Designing a nanobody against a Caldicellulosiruptor nucleotidyltransferase domain

A helical tryptophan, with a second tryptophan beside it, is the landmark of this site on a nucleotidyltransferase domain-containing protein from Caldicellulosiruptor. The binder is a 117-residue nanobody. All structures and binding changes here are computed predictions, not observations.

Target sequence: MIDLELVKSIIIQNLKNLGINVQDVYIFGSRSRSDFSEESDYDIFTVIDDYNGYNKKQLWWTLYKSLHEEFPCIAFDILIRTVKEFEIEKQVVNTLSHEVFIEGKKI

Starting nanobody: QVQLQESGGGLVQAGGSLRLSCAASGSTDDIYKMGWYRQAPGKQRELVAVIRVFRTRYADSVKGRFTISRDNAKNTVYLQMDSLRPEDTAVYYCNAREFNSYRGYYWGQGTQVTVSS

This is the structural model for those sequences.
């Protein structure tokens, strides 16, 4: 398992540099359930206050590049939602927010 | 909003080759990850290969024999399958994930690959 505190710190700092506050960061999927392999992806779900006028794709690439630079051999699946989006979507079965709500782990 | 169509499956002798294709259509600009999974009769669906922006990954059982690749201009992913074995017999499914999708994955209908001895 990689250093999840460092992952969280990278996410928080890069988004803070854009004026975006992180509410929570979750790991989900096999890494949150003890059935992962060493080659399993890290599914990372970040809940933020607001996009602060940034395009979702720009934010995704910012985090992806920052995490890839620190962990070049690790595959990350990154998702970003606002608190408002997460609260609505977590109620809808078959969404990623619902999966995080059911089995995600805060990091 | 994304539709996936697999093609290229069929019957092949052990030791042979096939190339699977998966064409993505619809709102494809936000797809960052595509992959191939397979399901043999009586078994659970398993990962075969996945391709992201910077990386590929393979199941141990296919490393060195299968190659995943992507043609971004055609929004198409390929699975080149060489040195096929009877145990590779399965329905092969393409999937895709958008960075922005709240439902996670899109799946194709699958294409049958049958490897005979």
């Amino acid at each position: 398992m990689i250093d999840l505190e460092l992952v969280k710190s990278i996410i928080i700092q890069n988004l803070k540099n854009l004026g975006i506050n992180v509410q929570d960061v979750y790991i989900f999927g096999s890494r949150s359930r003890s059935d992962f392999s060493e080659e399993s992806d890290y599914d990372i779900f970040t809940v933020i206050d607001d996009y602060n006028g940034y395009n979702k794709k720009q934010l995704w690439w910012t985090l992806y590049k920052s995490l890839h630079e620190e962990f070049p051999c690790i595959a990350f699946d990154i998702l970003i939602r606002t608190v408002k989006e997460f609260e609505i979507e977590k109620q809808v079965v078959n969404t990623l927010s619902h999966e995080v709500f059911i089995e995600g782990k805060k990091i | 909003q994304v539709q996936l169509q697999e093609s290229g499956g069929g019957l092949v002798q052990a030791g042979g080759s096939l190339r699977l294709s998966c064409a993505a259509s619809g709102s494809t600009d936000d797809i960052y990850k595509m992959g191939w999974y397979r399901q043999a009769p009586g078994k659970q669906r398993e990962l075969v290969a996945v391709i992201r922006v910077f990386r590929t990954r393979y199941a141990d059982s296919v490393k060195g024999r299968f190659t995943i690749s992507r043609d971004n201009a055609k929004n198409t992913v390929y699975l080149q399958m060489d040195s096929l074995r009877p145990e590779d017999t399965a329905v092969y499914y393409c999937n895709a994930r958008e960075f922005n999708s709240y439902r996670g994955y899109y799946w194709g209908q699958g294409t049958q690959v049958t490897v005979s001895s």

Numbering is sequential along each chain rather than by an antibody scheme. At the start, binder Y32, V53, F54 and F99 cover the target helix bearing W60, W61 and Y64. Binder K33, R52, R57 and R97 form salt bridges to an acidic patch of target D41, D43 and D77, while S101 and Y102 reach target R81 and L96. Every replacement is in the binder, and each variant is compared with its parent, the best design so far.

1. Y102N/G104I has an essentially null predicted effect on binding. In CDR3, N102 trades the ring's packing against target E89 for hydrogen bonds to E89 and S97, keeping the backbone hydrogen bond with target L96. I104 leans on L96, which glycine only grazes. The changes may offset each other or matter little, and the parent stays.

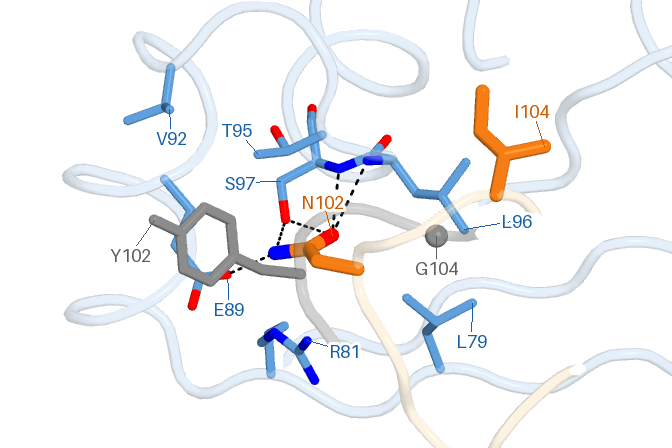
Y102N/G104I near target E89, T95, L96 and S97, with old side chains gray, new ones orange and target residues blue. Throughout, dashed lines are the polar contacts of just the one model drawn; the text counts only contacts that most of the models share.

2. For F54V/R97T, the computed verdict is a badly impaired binder. No reliable pose emerges, so only the old contacts can guide us. F54 in CDR2 rests against target Y64, and R97 in CDR3 bridges target D43 and D77. Valine has less surface and threonine no charge, so either could be responsible.

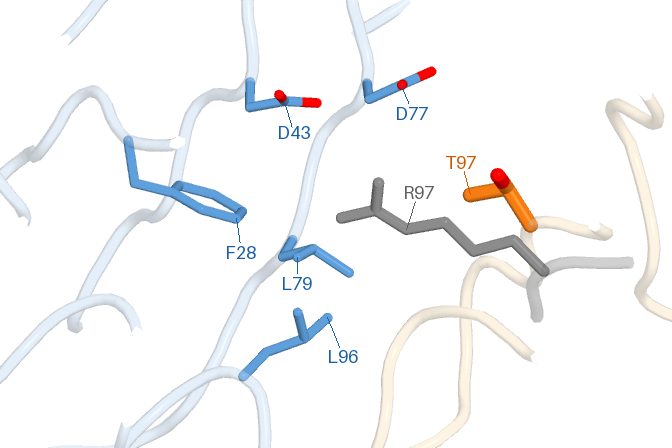
R97T with target D43, D77, L79 and L96.

3. The binder with R97D/G104L is a far weaker predicted hit than the parent. It too cannot be placed with confidence. Aspartate would face target D43 and D77 with like charge. Since position 104 has already accepted isoleucine, I suspect the charge reversal more than the leucine.

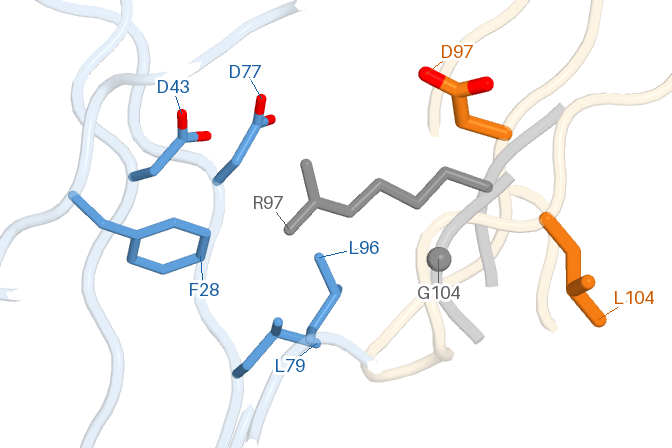
R97D/G104L with target D43, D77 and L96.

4. Swap in R103Y and the nanobody is predicted to bind more strongly. The CDR3 arginine only skims the target loop from V93 to L96, whereas tyrosine settles against T95, and binder N100 gains contact with target W60. A flat ring probably suits this uncharged stretch better than a flexible cation. This variant becomes the parent.

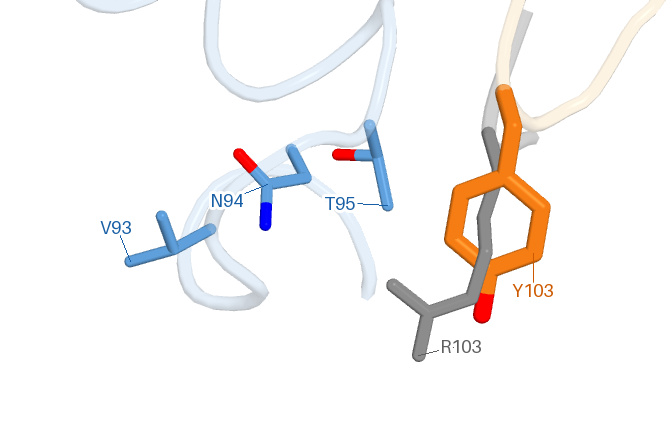
R103Y beside target V93, N94 and T95.

5. With S101L/Y103D, the model expects much looser binding. It finds no dependable pose. Leucine adds bulk where the S101 backbone hydrogen-bonds to target R81, and aspartate removes the ring from target T95. The two costs cannot be separated.

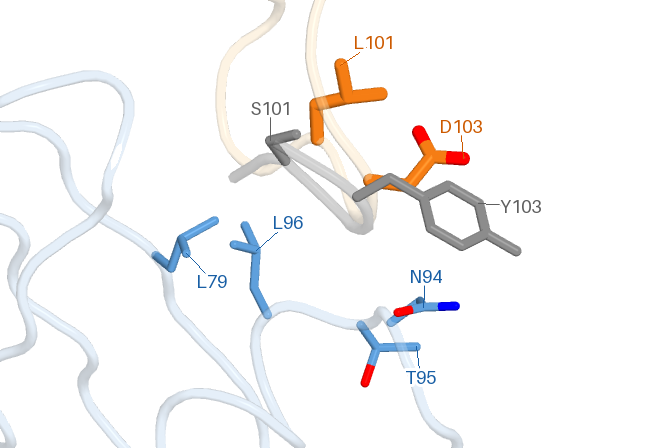
S101L/Y103D with target L79, N94, T95 and L96.

6. The predicted effect of S101P is unfavorable. Proline keeps the backbone hydrogen bond to target R81 and adds packing against target L79 and L96. Elsewhere, however, binder V53, R97 and N100 lose packing against target W61, D77 and W60, respectively. The rigid ring may buy its local fit by disturbing the rest of the interface.

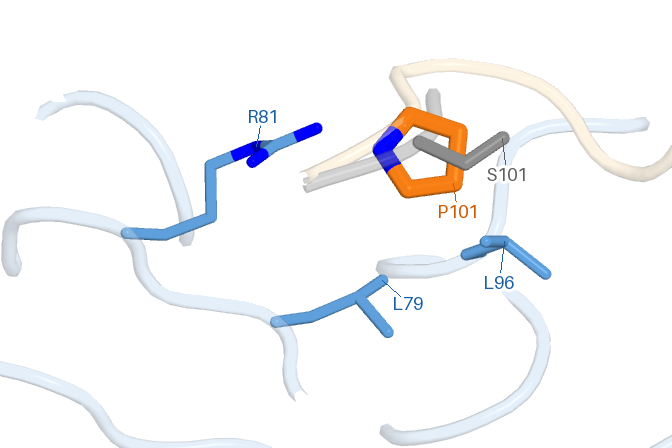
S101P among target L79, R81 and L96.

7. K33P/R97K comes out severely impaired in the prediction. There is no trustworthy pose to inspect. In the parent, K33 in CDR1 bridges target D41 and D77, and proline removes that charge while constraining the backbone. Lysine at 97 stays positive but lacks arginine's broad guanidinium group, so both may weaken the hold on the acidic patch.

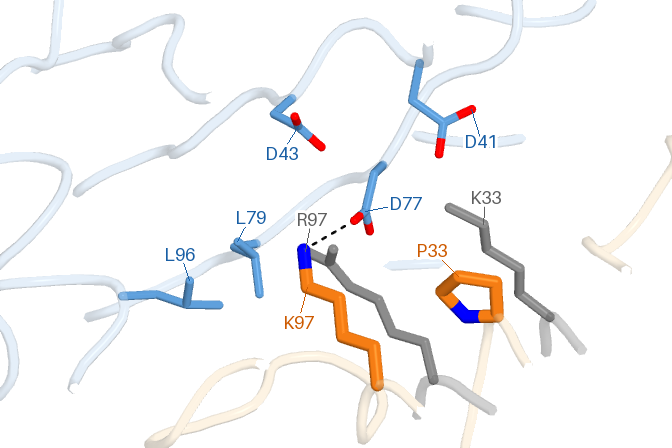
K33P/R97K with target D41, D43 and D77.

8. V53I/R97L makes a far weaker hit than the parent, as modelled. I53 in CDR2 touches target W60 as well as W61, but L97 gives up the bridges to target D43 and D77 and merely brushes L96. Binder Y32 also loses its hydrogen bond to D77. Extra nonpolar contact probably cannot repay leaving those carboxylates with fewer partners.

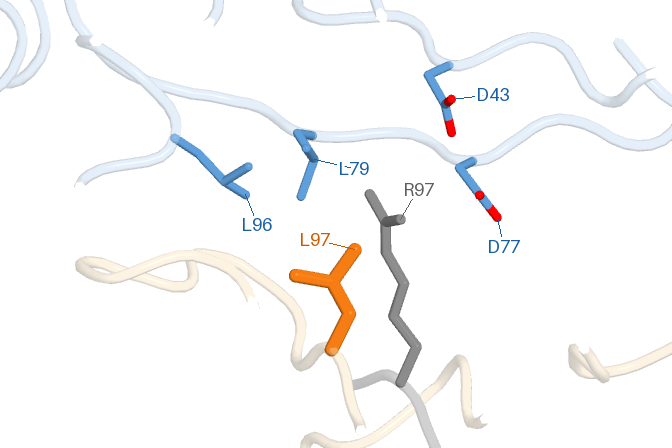
R97L with target D43, D77, L79 and L96.

9. Put in S101N/Y105W and predicted binding falls sharply. No convincing pose is found. Both replacements enlarge CDR3 side chains, one where the backbone meets target R81 and the other at the fringe of target D77. Crowding is plausible at either.

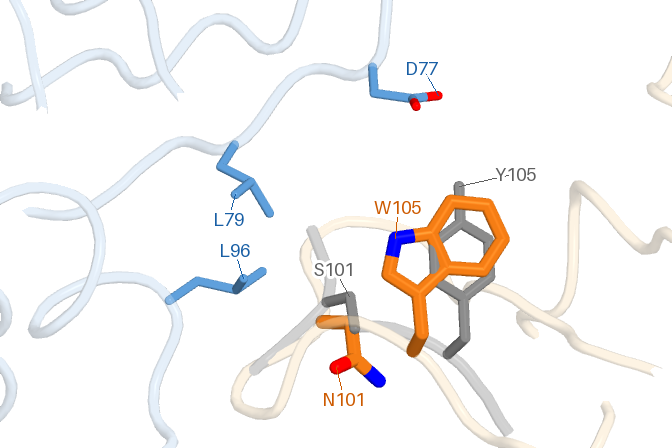
S101N/Y105W near target D77, L79 and L96.

10. R97Y/N100H is expected to hold the target much more loosely. Again the pose is unresolved. Tyrosine cannot replace the salt bridges to target D43 and D77. Histidine, meanwhile, displaces an asparagine that lies against target W60 and hydrogen-bonds to R81 and the I80 backbone, a geometry that a ring may not reproduce.

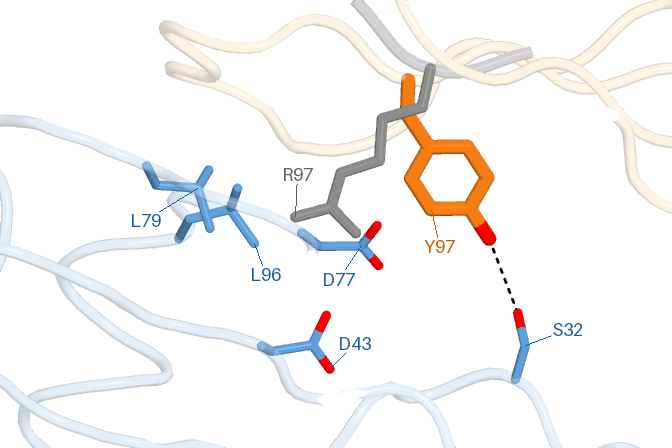
R97Y with target D43, D77, L79 and L96.

11. The computed effect of Y103P is strongly unfavorable. Proline makes only glancing contact with the target loop around T95, where tyrosine sits firmly. The backbone hydrogen bonds from binder S101 to target R81 and from binder Y102 to target L96 also disappear. This suggests that proline distorts the CDR3 tip as well as removing a ring.

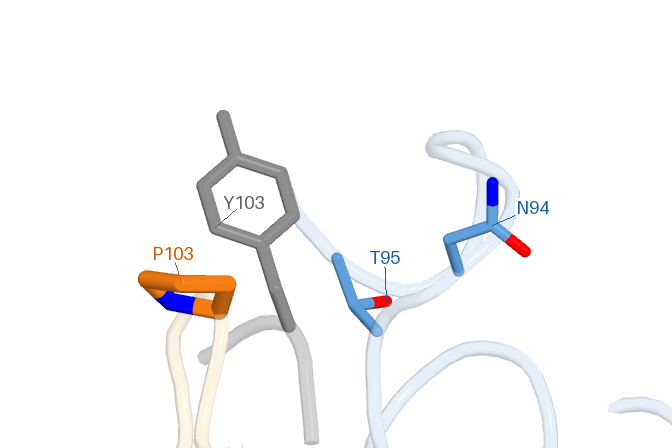
Y103P by target N94 and T95, with the old binder superposed on the new pose.

12. For R55L/R57L, the predicted verdict is an improved binder. In CDR2, L55 exchanges a hydrogen bond to the target C73 backbone for packing against I74 and A75, and binder V53 gains target Y64. L57 gives up its bridge to target D41 and scarcely reaches E39. The nonpolar fit at 55 is the likelier benefit, though it is not isolated. Both replacements pass into the new parent.

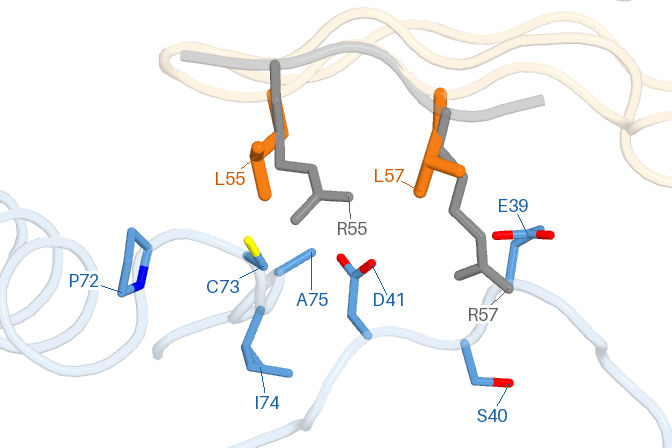
R55L/R57L with target E39, D41, C73, I74 and A75.

13. With L57R/S101N, the modelled hit is much weaker than the parent. The restored R57 hydrogen-bonds to the target C73 backbone, but N101 loses the bond to target R81. The pose shifts, and binder Y102 leaves target E89 and T95 and loses its backbone bond with L96. The losses cluster in CDR3, pointing toward the asparagine.

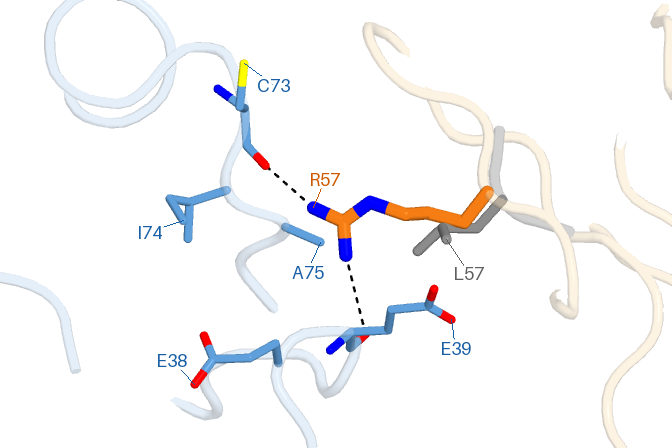
L57R with target E39, C73, I74 and A75.

14. Make S101N alone and the nanobody ends up a far weaker binder in the model. Asparagine again loses the backbone hydrogen bond to target R81, making only faint contact with L79, R81 and L96. This replacement is thus enough to do the damage. Since the lost bond belongs to the main chain, I infer that serine's small size lets the loop seat properly.

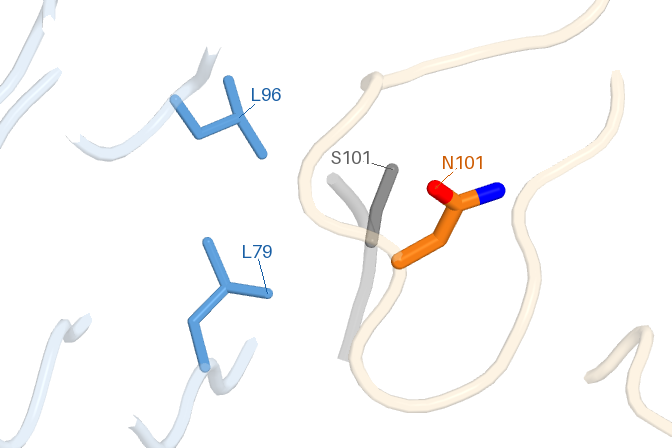
S101N beside target L79 and L96.

15. Y32N/Y103D is predicted to bind far more loosely. In CDR1, Y32 spans target W60 and Y64 and hydrogen-bonds to D77, whereas N32 keeps only W60. D103 makes no lasting contact where tyrosine lies against target N94 and T95. The pose shifts and the CDR3 backbone bonds to target R81 and L96 break, though neither replacement can be singled out.

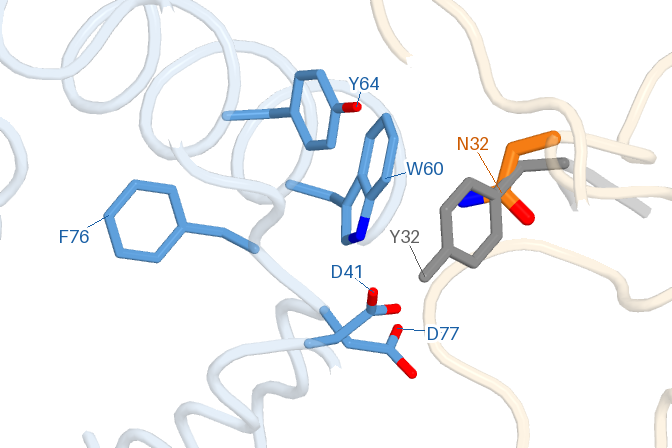
Y32N with target W60, Y64 and D77.

16. R52P/Y105Q has a strongly adverse predicted effect. P52 in CDR2 forfeits the bridge to target D41 and the packing against A75, and neighboring V53 loses target Y64. Q105 makes no steady contact, but the tyrosine is already marginal. Lost charge and a constrained backbone at 52 seem the likelier causes.

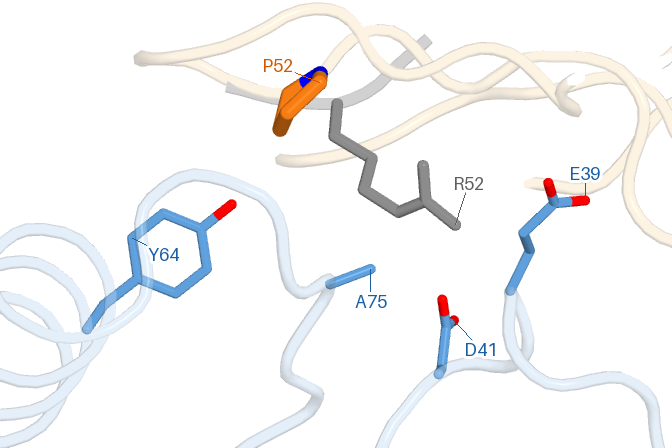
R52P with target E39, D41, Y64 and A75.

17. L57R/F99I yields an improved binder in the prediction. R57 now forms a salt bridge to target E39 and a hydrogen bond to the C73 backbone. In CDR3, I99 covers the same target K57, W60 and W61 as phenylalanine, and binder D30 gains packing against K57. The polar contacts at binder position 57 are the more visible gain, but isoleucine may also fit better. Both are carried into the new parent.

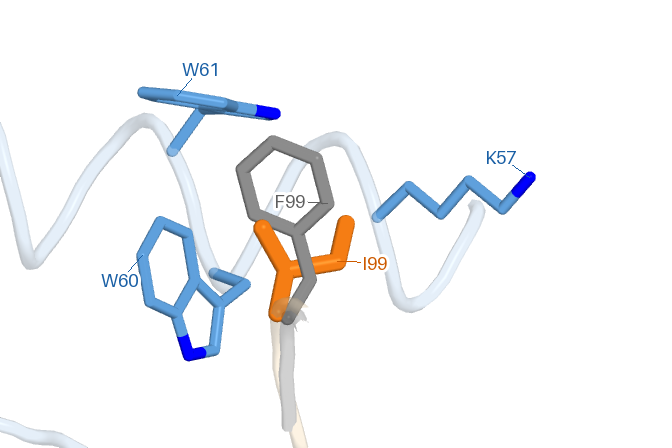
F99I against target K57, W60 and W61.

18. The binder with N100D is a weaker predicted hit than the parent. Aspartate gains salt bridges to target K56 and R81, but loses the packing against W60 and the hydrogen bond to the I80 backbone. Asparagine's amide can donate to a backbone carbonyl, which a carboxylate cannot, and this may matter more than matching the nearby charge.

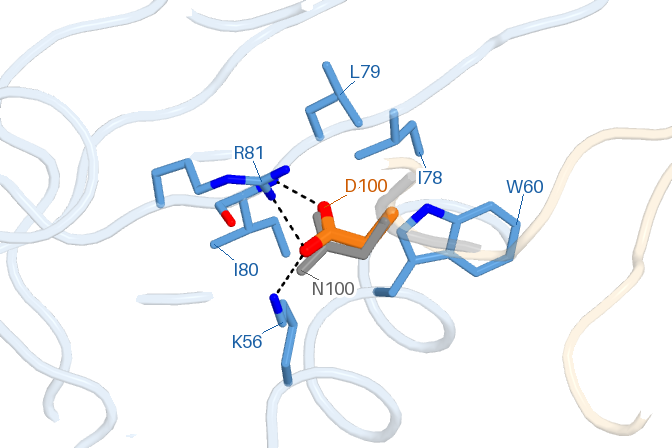
N100D with target K56, W60, I80 and R81.

19. Swap in V53P/R97K and computed binding weakens. P53 keeps target W61 and Y64 and adds a backbone hydrogen bond to Y64. K97 still bridges target D77 but no longer D43, and binder N100 and S101 lose their bonds to target R81. Lysine seems only a partial substitute for arginine, although the proline may share the blame.

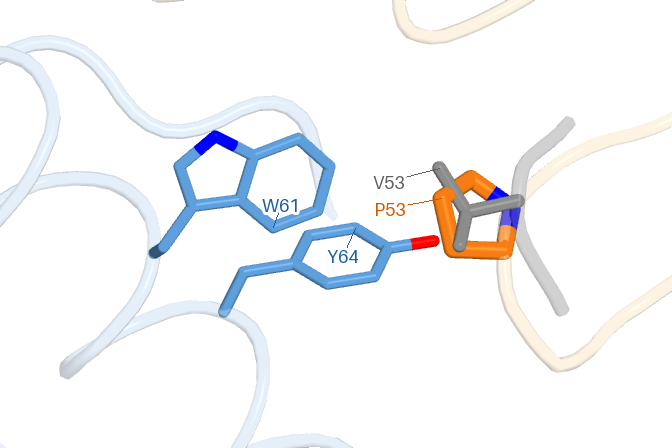
V53P beside target W61 and Y64.

The best design overall is variant 17, which is predicted to bind far better than the start, with a confidently modelled interface. It carries R55L/F99I/R103Y, with position 57 back at its original arginine.

Final nanobody: QVQLQESGGGLVQAGGSLRLSCAASGSTDDIYKMGWYRQAPGKQRELVAVIRVFLTRYADSVKGRFTISRDNAKNTVYLQMDSLRPEDTAVYYCNAREINSYYGYYWGQGTQVTVSS

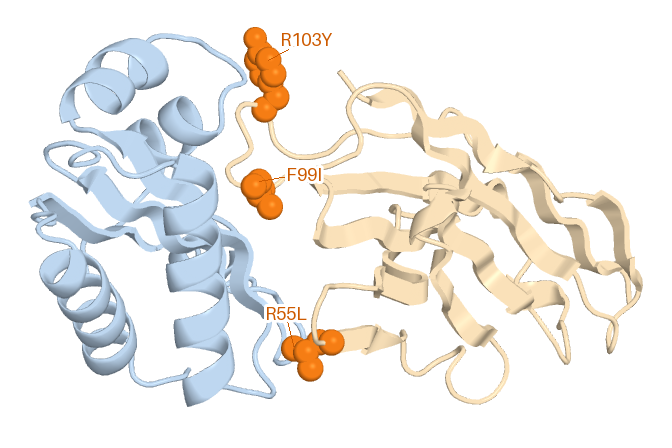
The final complex, with the target pale blue, the binder pale orange and the side chains that differ from the start as orange spheres.

The predictions favor positive side chains facing the target's acidic patch: binder K33 for D41 and D77, R52 for D41, R57 for E39, and above all R97 for D43 and D77. Every variant that replaces R97 fares worse, although each carries a second replacement.

Along the target helix, they favor nonpolar cover of W60, W61 and Y64 by binder Y32, V53, F54 and I99, with D30 paired to target K57. Leucine at binder position 55 suits target I74 and A75, and tyrosine at 103 suits target N94 and T95.

At the CDR3 tip, they favor a neutral amide at 100, a small serine at 101, and intact backbone hydrogen bonds to target R81 and L96. Positions 102 and 104 appear more forgiving. The changes to avoid are lost or reversed charge at the acidic patch, aspartate at 100, larger side chains at 101, and proline at 101 or 103.